Binder design against the RapZ C-terminal domain-containing protein

The binder covers a surface of the RapZ C-terminal domain-containing protein made up of a strand, the loops around it and a short helical stretch with an exposed tryptophan. It is a 94-residue minibinder that meets this surface mainly through helix 2, helix 4 and the loop after helix 2. All structures and outcomes here are computed predictions, not measurements.

Target sequence: MAVLFQSFGFKNGIPSDADFIFDVRCLPNPFWVESLRVHTGLEEPVIDFLKDDPAVTEMVSDISAFIEKWLPRFESAQRSYMTIAIGCTGGQHRSVYICKTLGELFTSKLERVQVRHRELHE

Starting binder: NELLKEIEEIYDKYEELLKKSKSTEETEKVAEQFEQKIDEILKLIYLKFGGNNYGFIYSKDSLNNPEFRELEKKILEVTLKFEDLVDELFRRLH

Modelled complex:
């Protein structure tokens, strides 16, 4: 059983092949901070902005709990993988950070985890 | 649709406030206030179309709902327009 975490931007369309889509636009938006706009959710300035925010921490925890609850149901239905899409407006900051963090958390718990950032190059 | 009108009213109000901004700090504050108001609308959309306490999980049935698509499109439209205004203002304040 494999899990794919995919970050995306709503501005470029909602992915049609995801099993679950989480909208994280309710979290603090680094775009409104001038110094953070040039960075992605993989870069320290954005990571530092997001990692200590209680709402962001709670969101990661809640998505993790959701995945752990539903993963056995996919296995029972003989599904080979589960695709989790995480979206924010541009797909550069919040969704990227959350997908990175979820990927790290589940890599130690599952045999196969993939992370893909749809809106990032590289 | 009453939510569609509210989204437009939020955009119009904060566009006006943004145009009066004279500093980077003031611009960031106005933008944060805009986001807070938009978040209130997003919470209502989530409650109507299957949101929960874990953030917002959309099923394929919700994604195919025309009312949901219209509201999501409007939110995205006003957010992108506001981002463009903020980007322009940051440029001018430097």
């Amino acid at each position: 059983m494999a899990v794919l975490f995919q970050s995306f931007g709503f501005k470029n369309g909602i992915p049609s092949d995801a099993d679950f889509i989480f909208d994280v636009r309710c979290l603090p938006n680094p775009f409104w901070v001038e110094s953070l706009r040039v960075h992605t959710g993989l870069e320290e300035p954005v990571i530092d902005f997001l990692k200590d925010d209680p709402a962001v921490t709670e969101m990661v925890s809640d998505i993790s709990a959701f995945i752990e609850k539903w993963l056995p149901r996919f296995e029972s239905a003989q599904r080979s993988y589960m695709t989790i899409a995480i979206g924010c407006t541009g797909g550069q900051h919040r969704s990227v950070y959350i997908c990175k963090t979820l990927g790290e958390l589940f890599t130690s718990k599952l045999e196969r985890v993939q992370v893909r950032h749809r809106e990032l190059h590289e | 649709n009453e939510l569609l009108k509210e989204i437009e009213e939020i955009y119009d109000k904060y566009e006006e406030l943004l145009k009066k901004s004279k500093s980077t700090e003031e611009t960031e504050k106005v933008a944060e206030q805009f986001e807070q108001k938009i978040d209130e609308i997003l919470k209502l959309i989530y409650l109507k179309f299957g949101g929960n306490n874990y953030g917002f999980i959309y099923s394929k049935d919700s994604l195919n709902n025309p009312e949901f698509r219209e509201l999501e499109k409007k939110i995205l439209e006003v957010t992108l327009k506001f981002e463009d205004l903020v980007d322009e203002l940051f440029r001018r304040l430097h």

Each round edits the reference, which is the best design so far and initially the starting binder. Edited positions always belong to the binder.

Round 1 makes E83P and F90L in helix 4. E83 lies against target F31 and W32, and F90 against target E34 and R37. Swap these in and the binder ends up far weaker in the prediction. P83 still meets the rings, but L90 only grazes R37, and helix 2 loses its hold on target V33 and E34. Proline may distort helix 4, though the smaller side chain at 90 could also contribute.

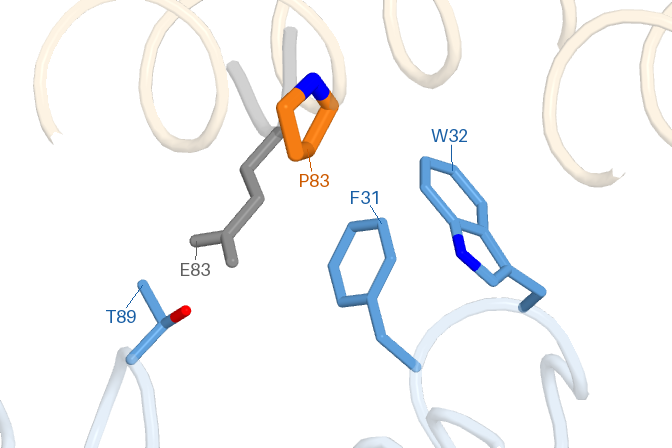
E83P beside target F31, W32 and T89, with the old side chain gray, the new one orange and target residues blue. In every panel, a dashed line is a polar contact in that particular model; the discussion ignores those that don't recur across predictions.

Round 2 makes Y54L in the loop, where the tyrosine rests on target D62. The modelled interface is plausibly as stable as before, and the reference stays. Leucine also reaches D62, suggesting that the aromatic ring is dispensable.

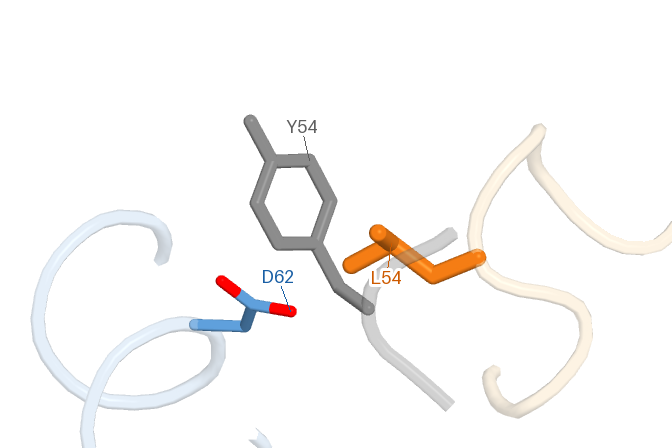
Y54L near target D62.

Round 3 concerns E83D alone, shortening the glutamate that lies along target F31 and W32. It is predicted to hurt binding. D83 still touches the rings, but binder F34 loses contact with W32. With one methylene fewer, aspartate probably offers the rings less nonpolar surface and brings its charge closer to them.

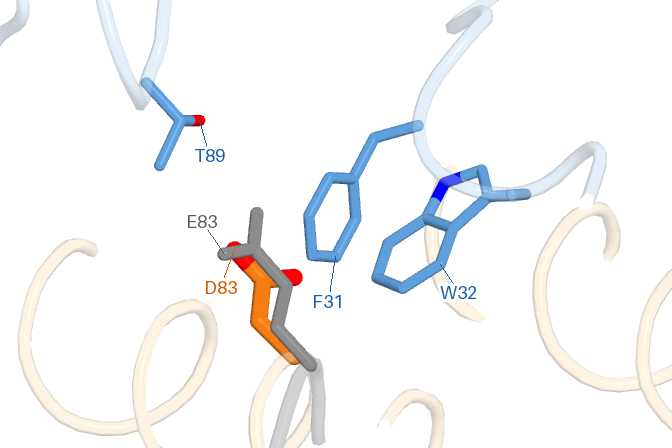
E83D with target F31, W32 and T89.

Round 4 alters the binder by E28K and L76Y. E28, in helix 2, touches target V33 and hydrogen-bonds to the backbone of target E34, while L76, in helix 4, sits against target F10 and K11. The predicted grip is greatly loosened. The variant cannot be placed reliably, so its contacts are unknown. Lysine cannot accept a hydrogen bond as glutamate does, and tyrosine may crowd its site, but either explanation is conjecture.

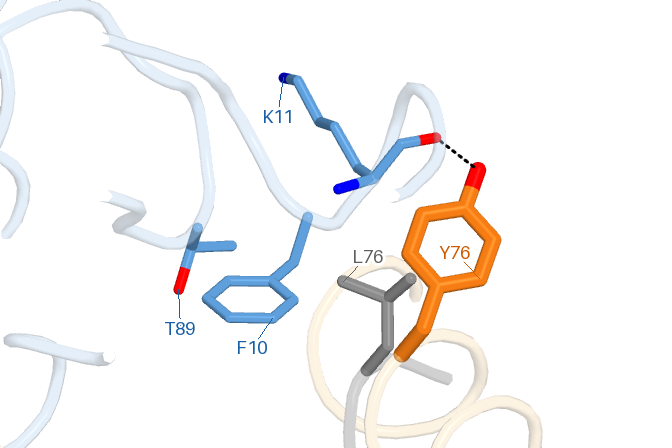
L76Y with target F10, K11 and T89.

Round 5 makes E83K and F90N, replacing the glutamate on target F31 and W32 and the phenylalanine on target E34 and R37. The pair leaves the binder much weaker in the model. K83 keeps the ring contacts and reaches target T89, but puts a positive charge near target R94. N90 hardly reaches R37, and helix 2 again slips off V33 and E34. Charge repulsion and lost bulk are both plausible causes.

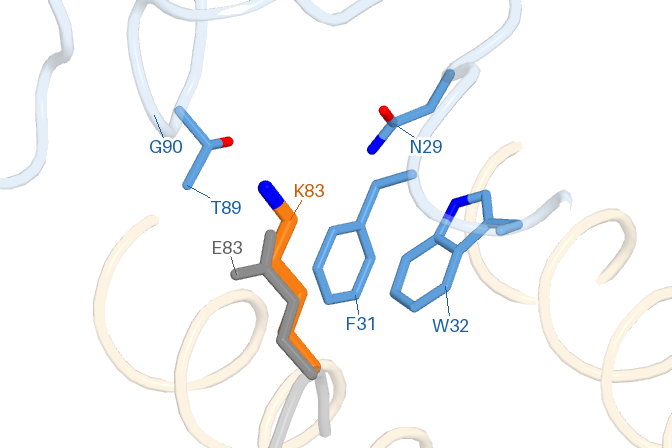
E83K among target N29, F31, W32, T89 and G90.

Round 6 makes F34L and L76I. Binder F34, in helix 2, touches target W32, and L76 touches target F10 and K11. With these swapped in, the binder is expected to be weaker. The new residues keep the same partners, while binder T79 gains target T89 and binder T24 loses target E34. The contacts explain little, although a smaller or differently branched side chain may fit less snugly.

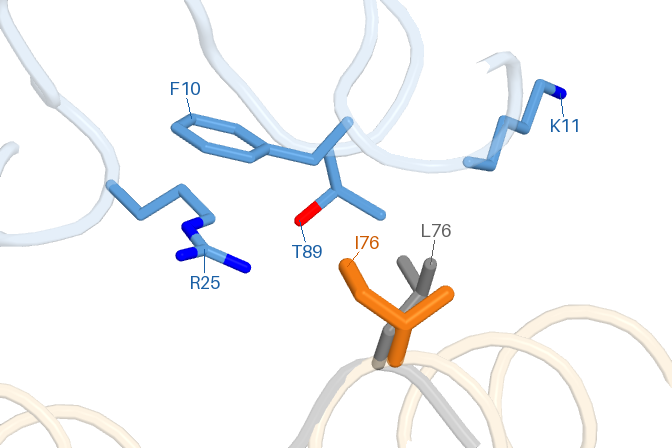
L76I with target F10, K11, R25 and T89.

Round 7 makes Y54P and I57L in the loop. Y54 rests on target D62, and I57 on target F22 and F66. The modelled interface is plausibly more stable, and this design becomes the reference. P54 makes no consistent contact, but L57 adds target F20 to its partners, and binder F56 now lies against target D23. Leucine may fill the aromatic patch better, and proline may stiffen the loop.

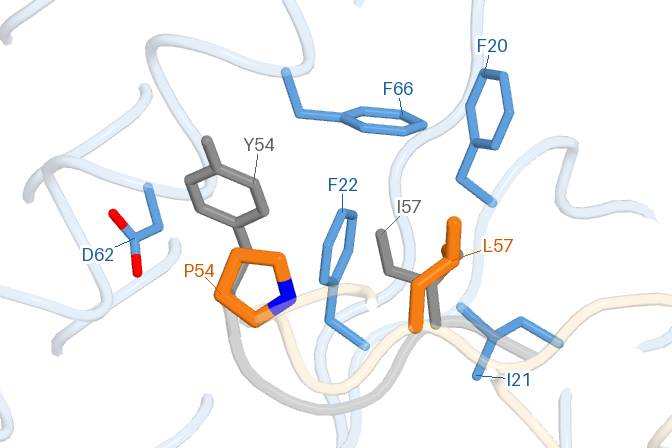
I57L and Y54P with target F20, I21, F22, D62 and F66.

Round 8 turns to D87V, in helix 4, where the aspartate forms a salt bridge with target R37. The edit is predicted to help binding and is carried forward. V87 nestles against target F31 and R37, although binder F90 loses R37 and binder Y58 loses target F10. An exposed salt bridge competes with water, so covering the F31 ring with a nonpolar group is probably worth more here.

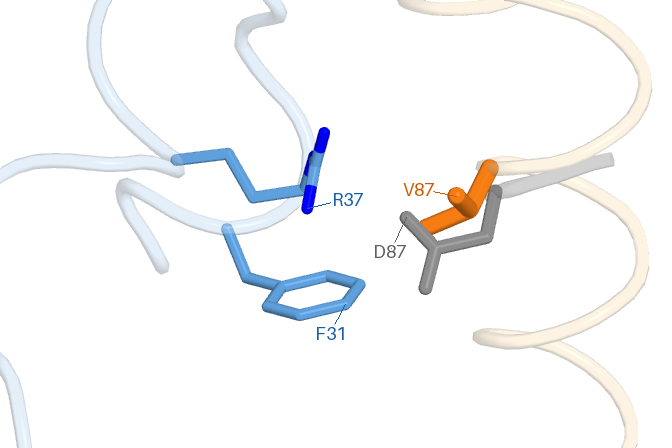
D87V beside target F31 and R37.

Round 9 changes helix 4 by L80K and V87A. L80 lies along target K11, and V87 against target F31 and R37. The computed grip is loosened by a wide margin. K80 finds no stable partner, A87 only brushes R37, and binder Y58 loses its hydrogen bond to target D23. Both edits give up nonpolar contact, and K80 may also be repelled by K11.

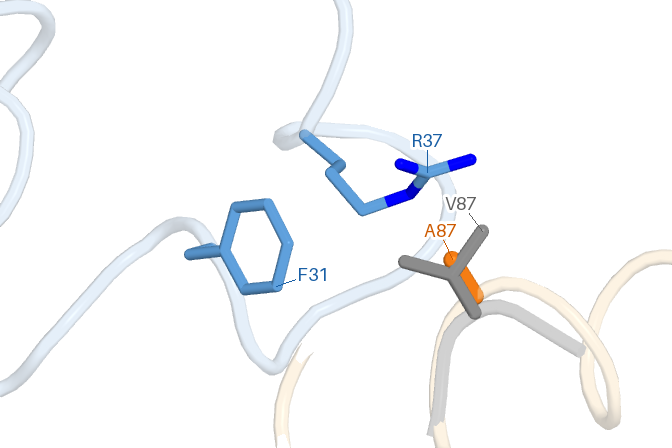
V87A beside target F31 and R37.

Round 10 makes E72G and L80N, also in helix 4. E72 touches target F10 and forms a salt bridge with target R25, while L80 lies along target K11. Together they leave a far weaker predicted binder. G72 has no lasting contact and N80 scarcely meets K11, and a new salt bridge from binder E83 to K11 does not compensate. Losing the leucine may again be costly, and glycine may destabilize the helix.

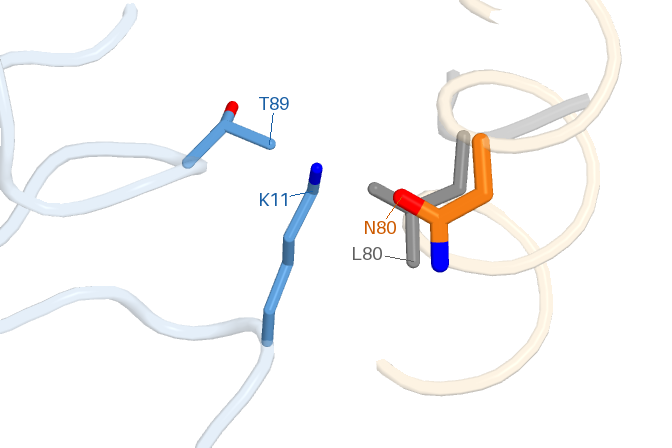
L80N near target K11 and T89.

Round 11 makes E35Q and E72S. E35, in helix 2, hydrogen-bonds to target N29 and W32 and pairs with target R94, while E72 meets target F10 and R25. Swap them in and the binder ends up stronger in the prediction, making this the new reference. Q35 keeps the bonds to N29 and W32 without the salt bridge, and S72 only skims R25. The contacts show no obvious gain, but neutral groups may be cheaper to remove from water.

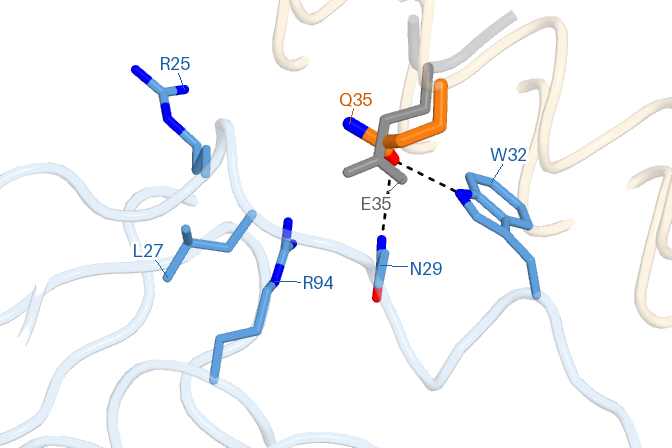
E35Q among target R25, L27, N29, W32 and R94.

Round 12 combines Q35M, D39N, F56M and L76H. Q35 bonds to target N29 and W32, D39 touches target C26, F56 covers target D23 and C26 with a backbone bond to D23, and L76 meets target F10 and K11. The interface is predicted to be far less stable. No dependable bound arrangement emerges, so no single edit can be blamed. Methionine lacks the hydrogen-bonding amide of Q35, and histidine puts a polar ring in a leucine's place.

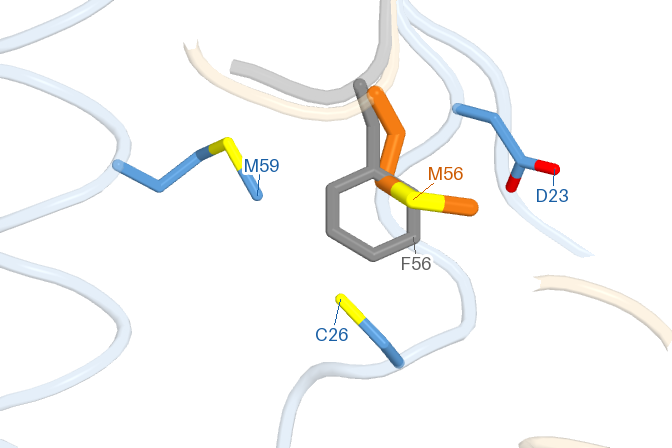
F56M with target D23, C26 and M59.

Round 13 takes up D39G, G55L, F56G and Y58I. D39 and F56 touch target C26, and G55 lies loosely near target F22, D23 and M59, among others. F56 and Y58 both touch target D23 and make backbone hydrogen bonds to target D23 and I21, respectively. The set is predicted to help binding and becomes the reference.

The backbone bonds survive. L55 now covers C26, as does binder L42, while G39 hardly reaches it, and I58 lies against target F10, I21 and D23. Binder Y46 bonds to D23, and binder Q35 trades its bond to target N29 for one to the backbone of target L27. The glycines may make room for closer packing along the strand, but the edits are not tested separately.

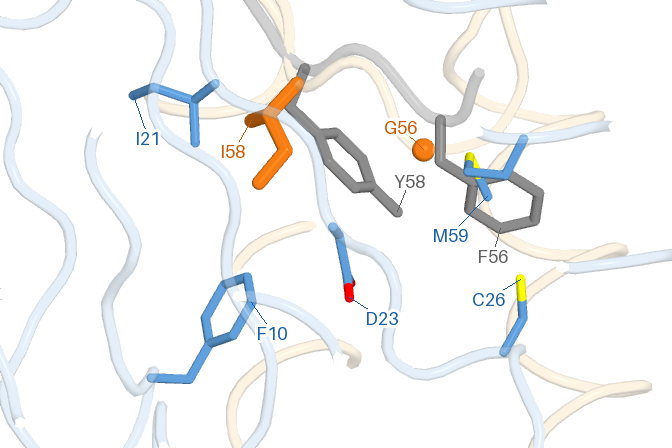
F56G and Y58I with target F10, I21, D23, C26 and M59.

Round 14 alters helix 2 by A31G and E32Q. A31 touches target W32, which binder E32 only grazes. The predicted grip stays about as it was, and the reference is unchanged. G31 makes a backbone hydrogen bond to W32, perhaps offsetting the lost methyl group, while Q32 remains peripheral.

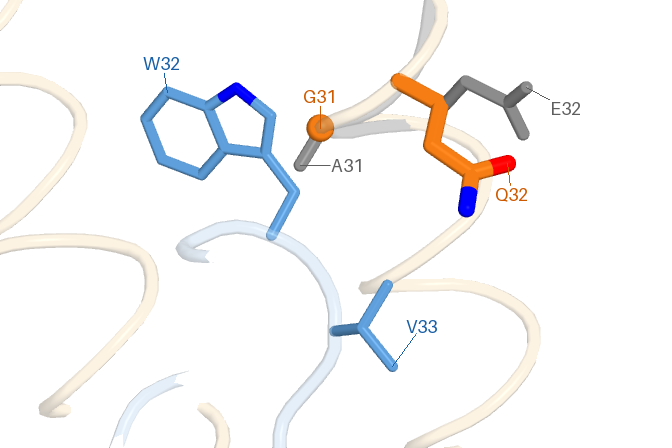
A31G and E32Q beside target W32 and V33.

Round 15 makes F82R and E83K in helix 4. F82 lies against target W32, and E83 against target F31 and W32. The edits leave the binder far weaker by prediction, and the model finds no trustworthy placement for it. Adjacent positive charges probably suit this aromatic patch poorly, given the target arginines nearby.

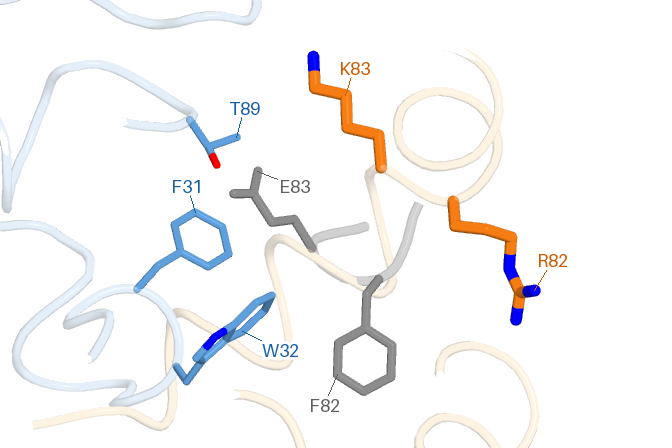
E83K and F82R, laid onto the earlier design's pose, with target F31, W32 and T89.

Round 16 makes Y46H, L63F, F90M and H94Q. Y46, in helix 2, hydrogen-bonds to target D23, and L63, in helix 3, touches target I14. F90 and the terminal H94 lie against target E34, with H94 also bonding to it. Swap these in and the binder is expected to bind much like the reference, which stays. Each replacement keeps its partner, and H46 and Q94 keep the hydrogen bonds, so these positions seem to accept similar chemistry.

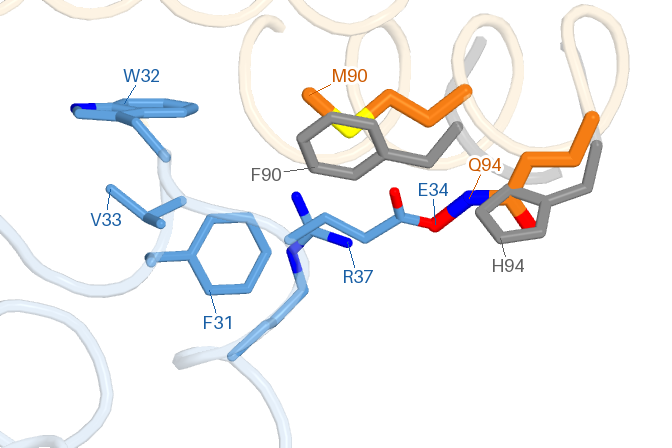
F90M and H94Q with target F31, W32, V33, E34 and R37.

Round 17 makes L57I and H94F. L57 sits among target F20, F22 and F66, and H94 hydrogen-bonds to target E34. The modelled interface is plausibly less stable. I57 no longer reaches F20, and F94 touches E34 but cannot hydrogen-bond to it. The result fits a preference for leucine at 57, as in round 7, though the lost bond may matter too.

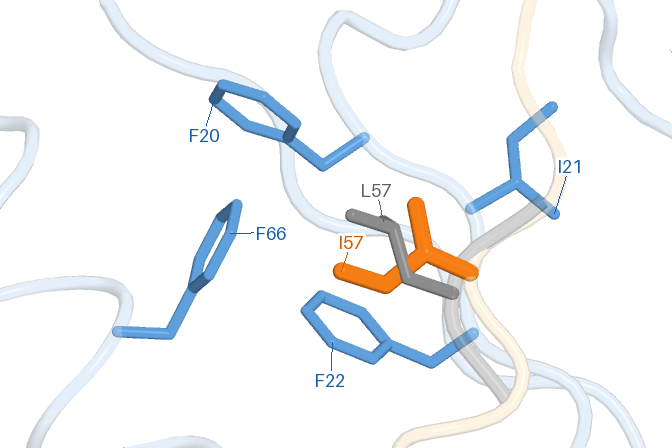
L57I with target F20, I21, F22 and F66.

The best design overall is the one from round 13, carrying E35Q, D39G, Y54P, G55L, F56G, I57L, Y58I, E72S and D87V. It is predicted to bind far better than the starting binder, with a confidently modelled interface.

Final binder: NELLKEIEEIYDKYEELLKKSKSTEETEKVAEQFQQKIGEILKLIYLKFGGNNPLGLISKDSLNNPEFRELSKKILEVTLKFEDLVVELFRRLH

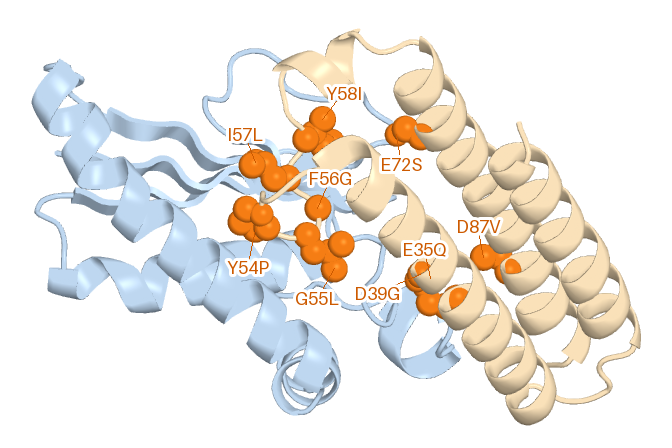
The final complex, with the target pale blue, the binder pale orange and side chains that differ from the start as orange spheres.

Along the target's strand, the predictions favor a binder loop whose positions 56 and 58 make backbone hydrogen bonds to D23 and I21. Aliphatic side chains surround these bonds: L55 on target C26, L57 among target F20, F22 and F66, and I58 beside target F10. A hydrogen-bonding residue at binder 46 also serves D23.

Around target F31 and W32, the predictions favor binder F34, F82, V86 and V87, with glutamate at 83 and a polar residue such as glutamine at 35. Binder L76 and L80 cover target F10 and K11. At target E34, they favor keeping binder E28, a large nonpolar residue at 90 and a hydrogen-bonding one at 94. The starting salt bridges at binder 35, 72 and 87 appear dispensable.

The changes to avoid are shortening E83 and, on the less certain evidence of combined edits, putting proline or lysine at 83, placing a positive charge at 80 or 82, shrinking V87, or replacing the leucines at 57, 76 and 80.